# Side-chain variants of a minibinder against Csac_0863

The site on Csac_0863, a UPF0342 protein from Caldicellulosiruptor, poses a mixed chemical problem. Its largely helical surface sets aliphatic and aromatic side chains among glutamines and charges of both signs, so a binder must cover nonpolar patches while accommodating their polar neighbours.

Target sequence: MRNVYDIAYELANALKESNEFKRFKAAKEKIEKDEKLKQMVMDFKKKQLELEQKRLQGQEVTSSDVYSLQQLYQIISLNPDIEEYLSSEMMLAKILADISKIIAEAVDLKDEMFGLLESK

Starting minibinder, 89 residues: MSGRERRRERRRAEMRREGKKLLESFVKKPPSELTDSDLLDILMKAISAIFLYTEEHGLTPSEVQGFAQGVFEAFSKLTAEVEEARRRQ

Co-folded model of the target and the binder:
Amino acid sequence: MRNVYDIAYELANALKESNEFKRFKAAKEKIEKDEKLKQMVMDFKKKQLELEQKRLQGQEVTSSDVYSLQQLYQIISLNPDIEEYLSSEMMLAKILADISKIIAEAVDLKDEMFGLLESK
Amino acid sequence: MSGRERRRERRRAEMRREGKKLLESFVKKPPSELTDSDLLDILMKAISAIFLYTEEHGLTPSEVQGFAQGVFEAFSKLTAEVEEARRRQ
């Protein structure tokens, strides 16, 4: 008898073999080989995290915070390797979100779960 | 300007309009009710969506430039509208 954990591991293996994951892995490896590009991506992600934590902790987000993130993105997006890395990461994240939505709909948890997790 | 350059510019202008529409679709409140936290959320969603839209439609670098330009022009217009609304309060 198949249980849900056996099926979950099958899904995980299918995801690891997907074109989306392979694309992300290749883009990540390319970024990690170039210390300058790696640092630029890390700086952008650090800024995103800092601002998201300010929101979650109830700290006041300022217009300067918003402007800083916008400017940083515009600078790093000029590099095609960074653009590929971020694009492939977002596509993989979308697939994971779609899978979560499928599961939530199947067990009728959509409004309760996604409302809490999406923060709106 | 060559014919190829005119086609590239026309396509970029089309993408600029699409980017503007995308940004506007994230706005759920009138400018008088938008906080800086709301604006940050809109910006973060817009940045993520640029990457997803680029991938879904196979945009060229020039098309991505146009699309992103439209997004950020609409965002800048939104922030100006928010500031104007705040001055009236």

All structures and effects come from comparing computed models of the complex, not from measurements. Each variant is built on and compared with the reference, the best design so far. Mutations are always in the binder.

## F75→L

The F75→L variant is predicted to bind worse than the start. On binder helix 3, F75 lies against target V66 and Q70, whereas the leucine cannot be placed reliably. The ring may supply reach that leucine lacks, and F75 stays.

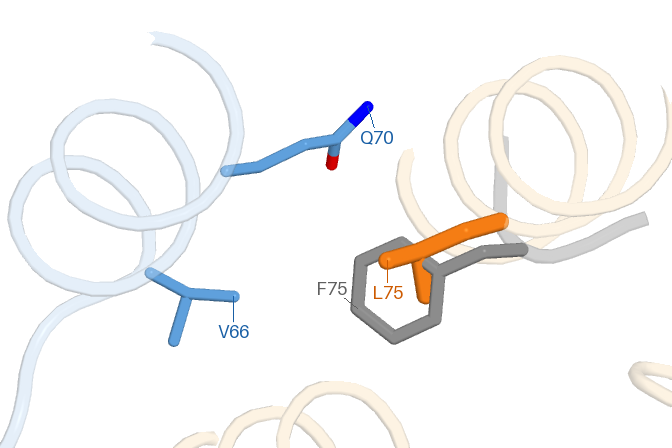
F75→L beside target V66 and Q70, with the old side chain gray, the new one orange and target residues blue. These views use one predicted model apiece and draw its polar contacts as dashes; some don't hold up in repeat predictions, and the text doesn't count them.

## A68→H

With A68→H, the design is predicted to bind better and becomes the reference. The helix 3 alanine has no consistent partner, but histidine hydrogen-bonds to target Y73 and rests against Y73, S77 and E83. It appears to fill unused space with a ring suited to both aromatic and polar neighbours. Nearby contacts also shift: target Y73 gains binder L43 and V71 as partners and loses F51.

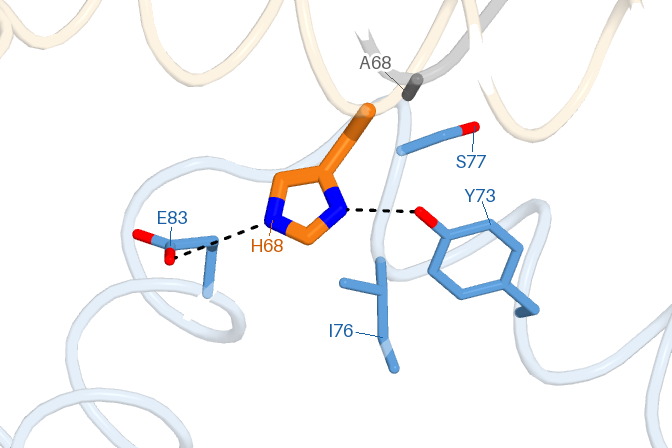
A68→H with target Y73, I76, S77 and E83.

## F72→Y

F72→Y leaves predicted binding about the same and is not kept. Either ring at this helix 3 position touches target Q70, Y73 and Q74. The hydroxyl adds a hydrogen bond to Q74, which may only repay the cost of leaving water.

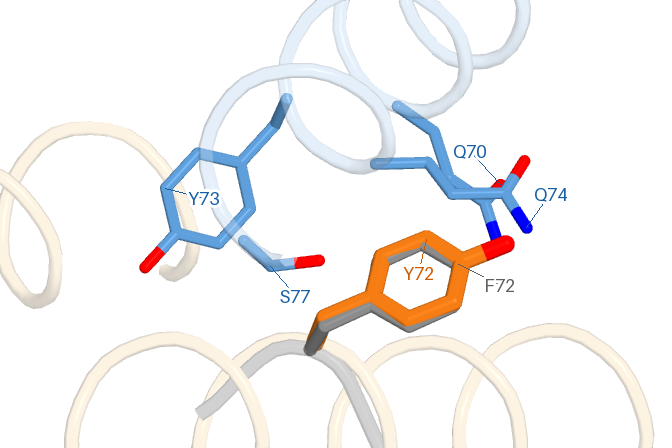
F72→Y with target Q70, Y73, Q74 and S77.

## V64→K

The V64→K variant is predicted to bind better, and the mutation is carried forward. Valine on helix 3 merely rests against target E83, while lysine forms a salt bridge with it. Giving that carboxylate a positive partner plausibly explains the gain, which comes even though binder H68 loses its hydrogen bond to target Y73.

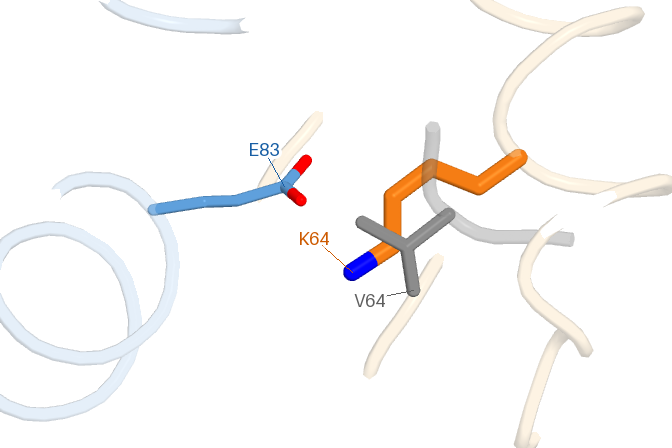
V64→K with target E83.

## F72→L

Predicted binding is essentially unchanged by F72→L, so F72 remains. In this reference the ring contacts target Q70 and Y73, and leucine contacts Y73 and Q74. Together with the tyrosine variant, this suggests that the position accepts several bulky side chains, aromatic or not.

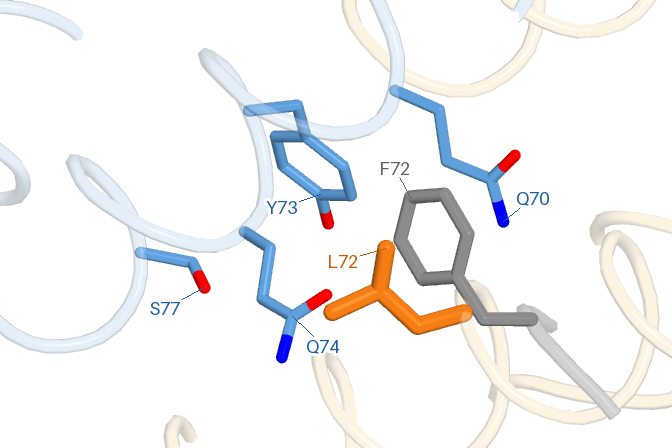
F72→L with target Q70, Y73, Q74 and S77.

## E55→A

E55→A yields a new reference that is predicted to bind better. The helix 2 glutamate forms a salt bridge with target R23 and a hydrogen bond with S87, but also sits near the negative E84. Alanine fits against target S87 and M91 and hydrogen-bonds to R23 through its backbone. Relief of repulsion or crowding may outweigh the lost salt bridge.

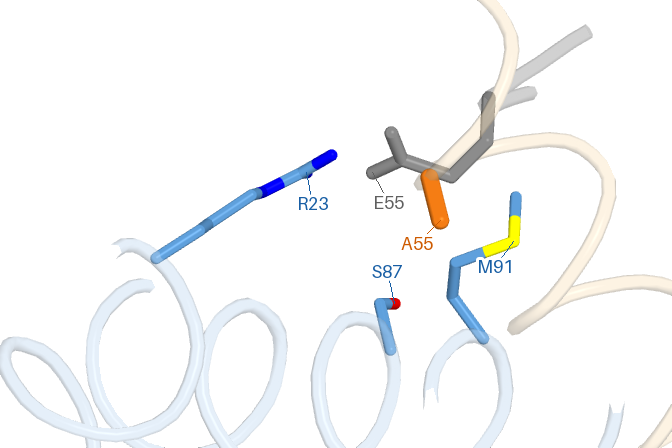
E55→A with target R23, S87 and M91.

## A55→L

With A55→L, the design is predicted to bind worse, and alanine stays. Leucine touches target R23, S87 and M91, but the backbone hydrogen bond to R23 disappears. Since alanine outperforms both a charged and a nonpolar larger residue, small size probably matters here.

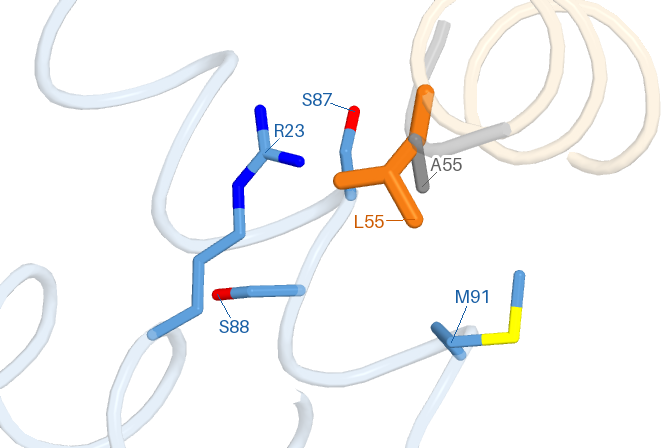
A55→L with target R23, S87, S88 and M91.

## D41→A

The D41→A variant is predicted to bind about as well as the reference and is set aside. Aspartate on helix 2 forms a salt bridge with target R55, which alanine hardly reaches. That ion pair seems to contribute little overall, as is common where water competes for the charges.

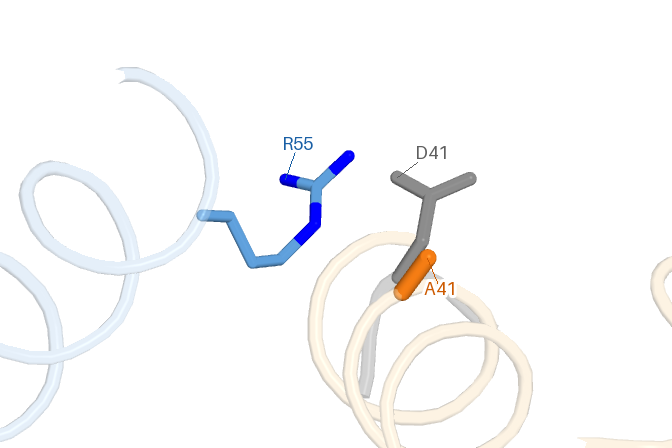
D41→A with target R55.

## L43→E

L43→E makes no appreciable difference to predicted binding, and leucine is retained. Both residues lie against target L69 and Q70 from helix 2, and glutamate adds a hydrogen bond to the Q70 backbone. Its methylene groups may stand in for some of leucine's nonpolar surface.

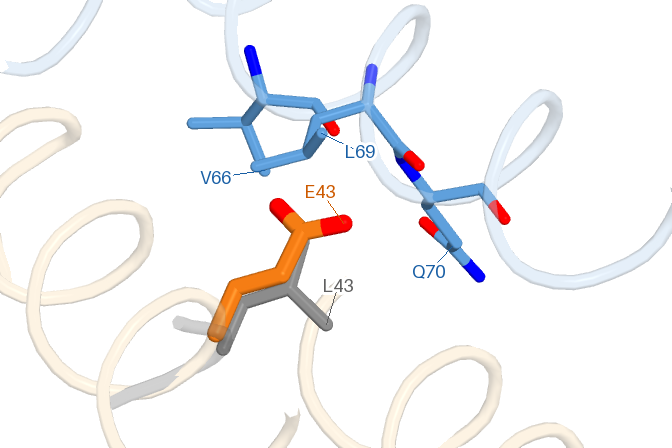
L43→E with target V66, L69 and Q70.

## D41→Q

Predicted binding holds level with D41→Q, so the reference stands. Glutamine stays in contact with target R55 without the salt bridge, again suggesting that the negative charge is dispensable.

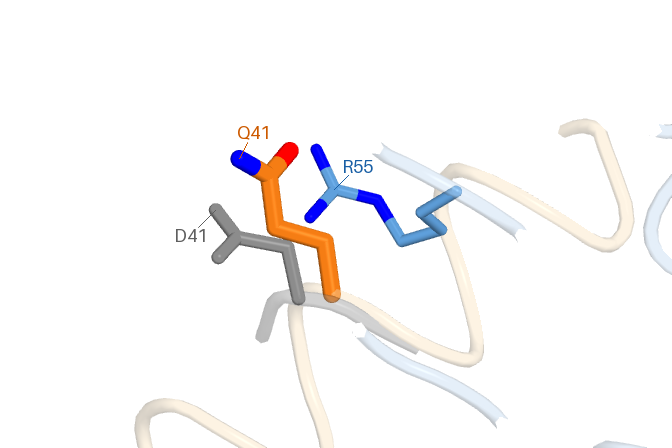
D41→Q with target R55.

## H68→Y

The H68→Y variant is predicted to bind far worse and is dropped. Histidine hydrogen-bonds to target Y73 and E83. Tyrosine still bonds to E83, touches S77 and has a backbone hydrogen bond with Y73, so these contacts do not explain so large a loss. The longer ring may fit poorly, an idea consistent with binder F51 losing contact with target Y73.

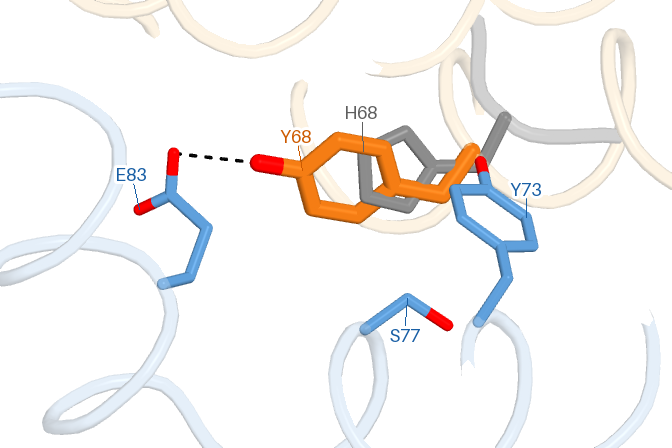
H68→Y with target Y73, S77 and E83.

## I50→A

After I50→A, the design is predicted to bind better and takes over as the reference. Isoleucine on helix 2 leans on target Y73, which alanine only grazes. Binder F51 gains contact with target I76, and binder T54 a hydrogen bond to target E83, but both also appear in variants with no predicted gain. The smaller residue may ease crowding around Y73, though the contacts leave the cause open.

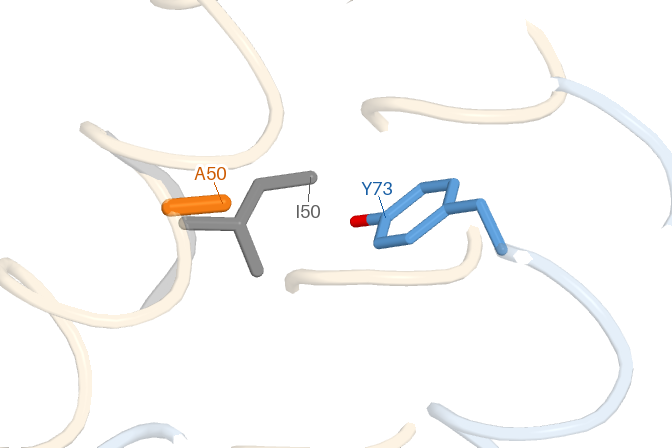
I50→A with target Y73.

## D41→E

D41→E has little effect on predicted binding and is not adopted. Glutamate keeps the charge and touches target R55, yet loses the salt bridge. With alanine and glutamine also tolerated, neither length nor charge appears decisive here.

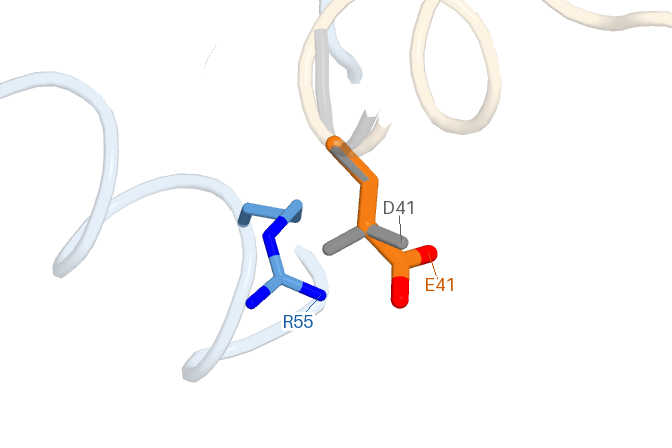
D41→E with target R55.

## L43→M

The L43→M variant is predicted to bind much like the reference, which keeps leucine. Methionine preserves the contact with target L69 and trades Q70 for Y73, apparently an even exchange.

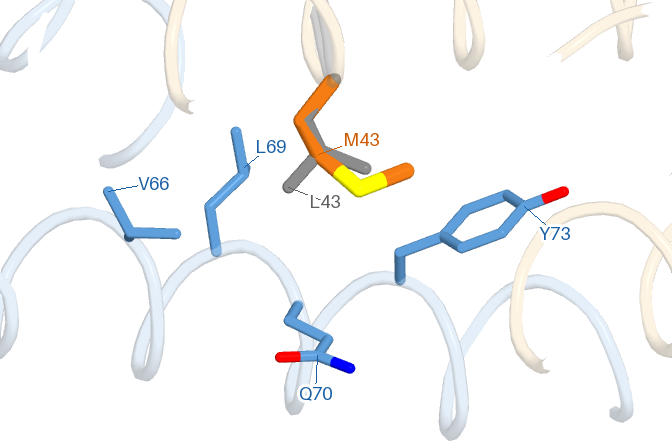
L43→M with target V66, L69, Q70 and Y73.

## T54→S

With T54→S, predicted binding is comparable, and threonine stays. Both residues hydrogen-bond from helix 2 to target E83, so the threonine methyl group seems unimportant. The value of the hydroxyl itself remains untested.

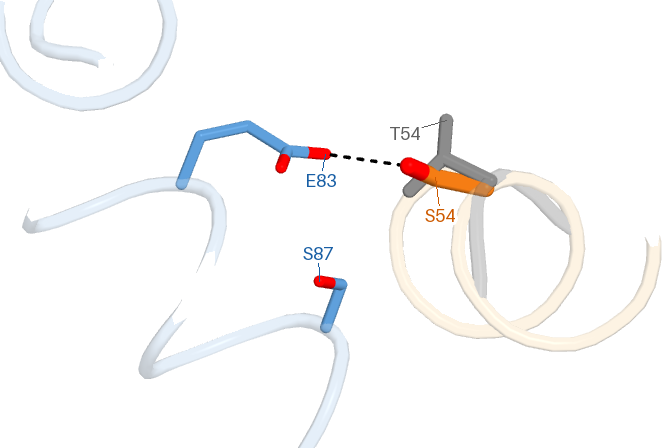
T54→S with target E83 and S87.

## E56→W

E56→W is neutral for predicted binding and is not carried forward. Glutamate on helix 2 contacts target M91 and forms a salt bridge with K94. Tryptophan touches both residues, and its broad ring may compensate for the missing ion pair.

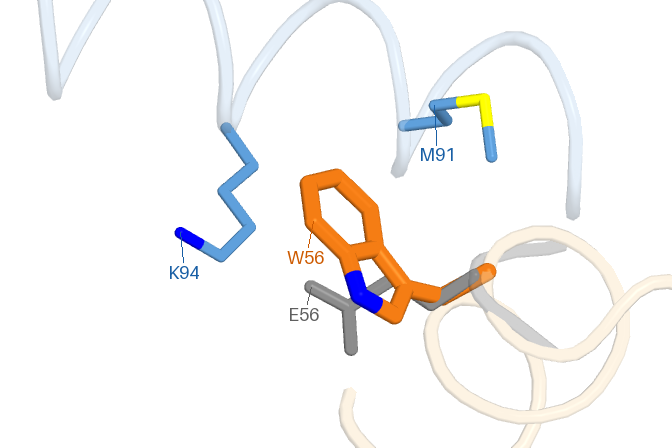
E56→W with target M91 and K94.

## S37→D

Predicted binding stays about level after S37→D, and serine is kept. On helix 2, aspartate maintains serine's contact with target V61 and adds a salt bridge to R55. As at binder position 41, pairing with this arginine seems to offer little.

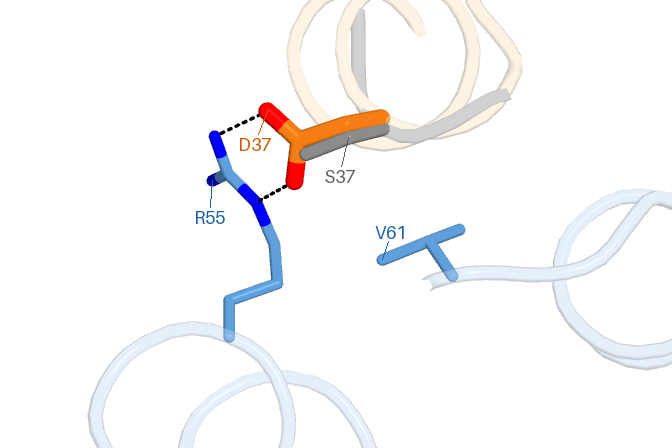
S37→D with target R55 and V61.

## M44→L

M44→L gives similar predicted binding and leaves the reference in place. The helix 2 methionine lies against target Q48, L51 and E52, while leucine exchanges L51 for L69. The two nonpolar side chains probably cover this patch about equally well.

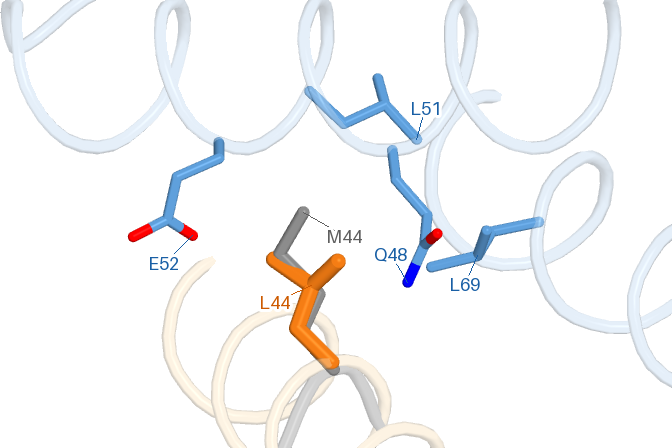
M44→L with target Q48, L51, E52 and L69.

## S37→Y

The S37→Y variant is predicted to bind about the same and is not retained. Tyrosine keeps the contact with target V61 and reaches R55, but binder D41 loses its packing against that arginine. One contact may simply replace the other.

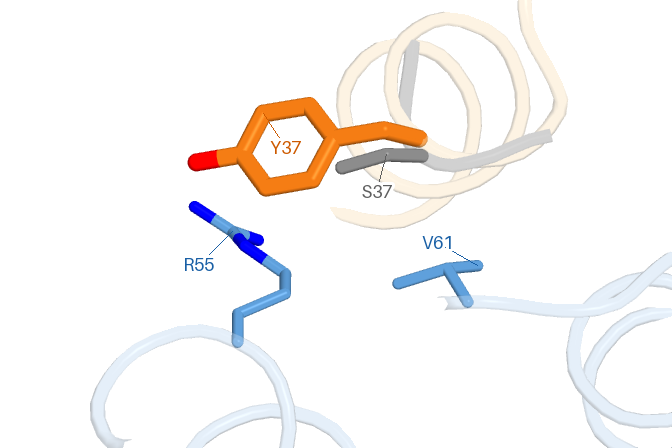
S37→Y with target R55 and V61.

## I50→A + E55→A + V64→K + A68→H

The best design overall carries I50→A + E55→A + V64→K + A68→H. It is predicted to bind far better than the start, and its interface is modelled with confidence.

Final sequence: MSGRERRRERRRAEMRREGKKLLESFVKKPPSELTDSDLLDILMKAISAAFLYTAEHGLTPSEKQGFHQGVFEAFSKLTAEVEEARRRQ

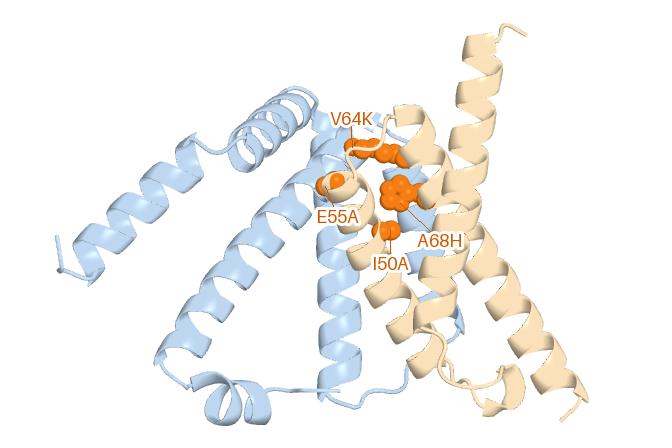
The final complex, with the target pale blue, the binder pale orange and side chains that differ from the start as orange spheres.

## What the predictions favor at this site

In the model, binder helix 2 supplies a nonpolar face through L40, L43, M44, I47, F51 and L52, covering target residues that include L51, V66, L69, Y73, I76 and M91. The roles of binder L40, I47, F51 and L52 are inferred from contacts alone. On the same helix, the predictions favor alanine at position 50, beside target Y73, and at position 55, against target S87 and M91.

On binder helix 3, they favor histidine at 68 to hydrogen-bond with target Y73 and E83, lysine at 64 to pair with target E83 and E84, and phenylalanine at 75 against target V66 and Q70.

Binder positions 37, 41, 43, 44, 54, 56 and 72 tolerate the substitutions tried, and extra hydrogen bonds or salt bridges there bring no predicted gain. The choices to avoid, by these predictions, are isoleucine at 50, glutamate or leucine at 55, valine at 64, leucine at 75, and alanine or especially tyrosine at 68.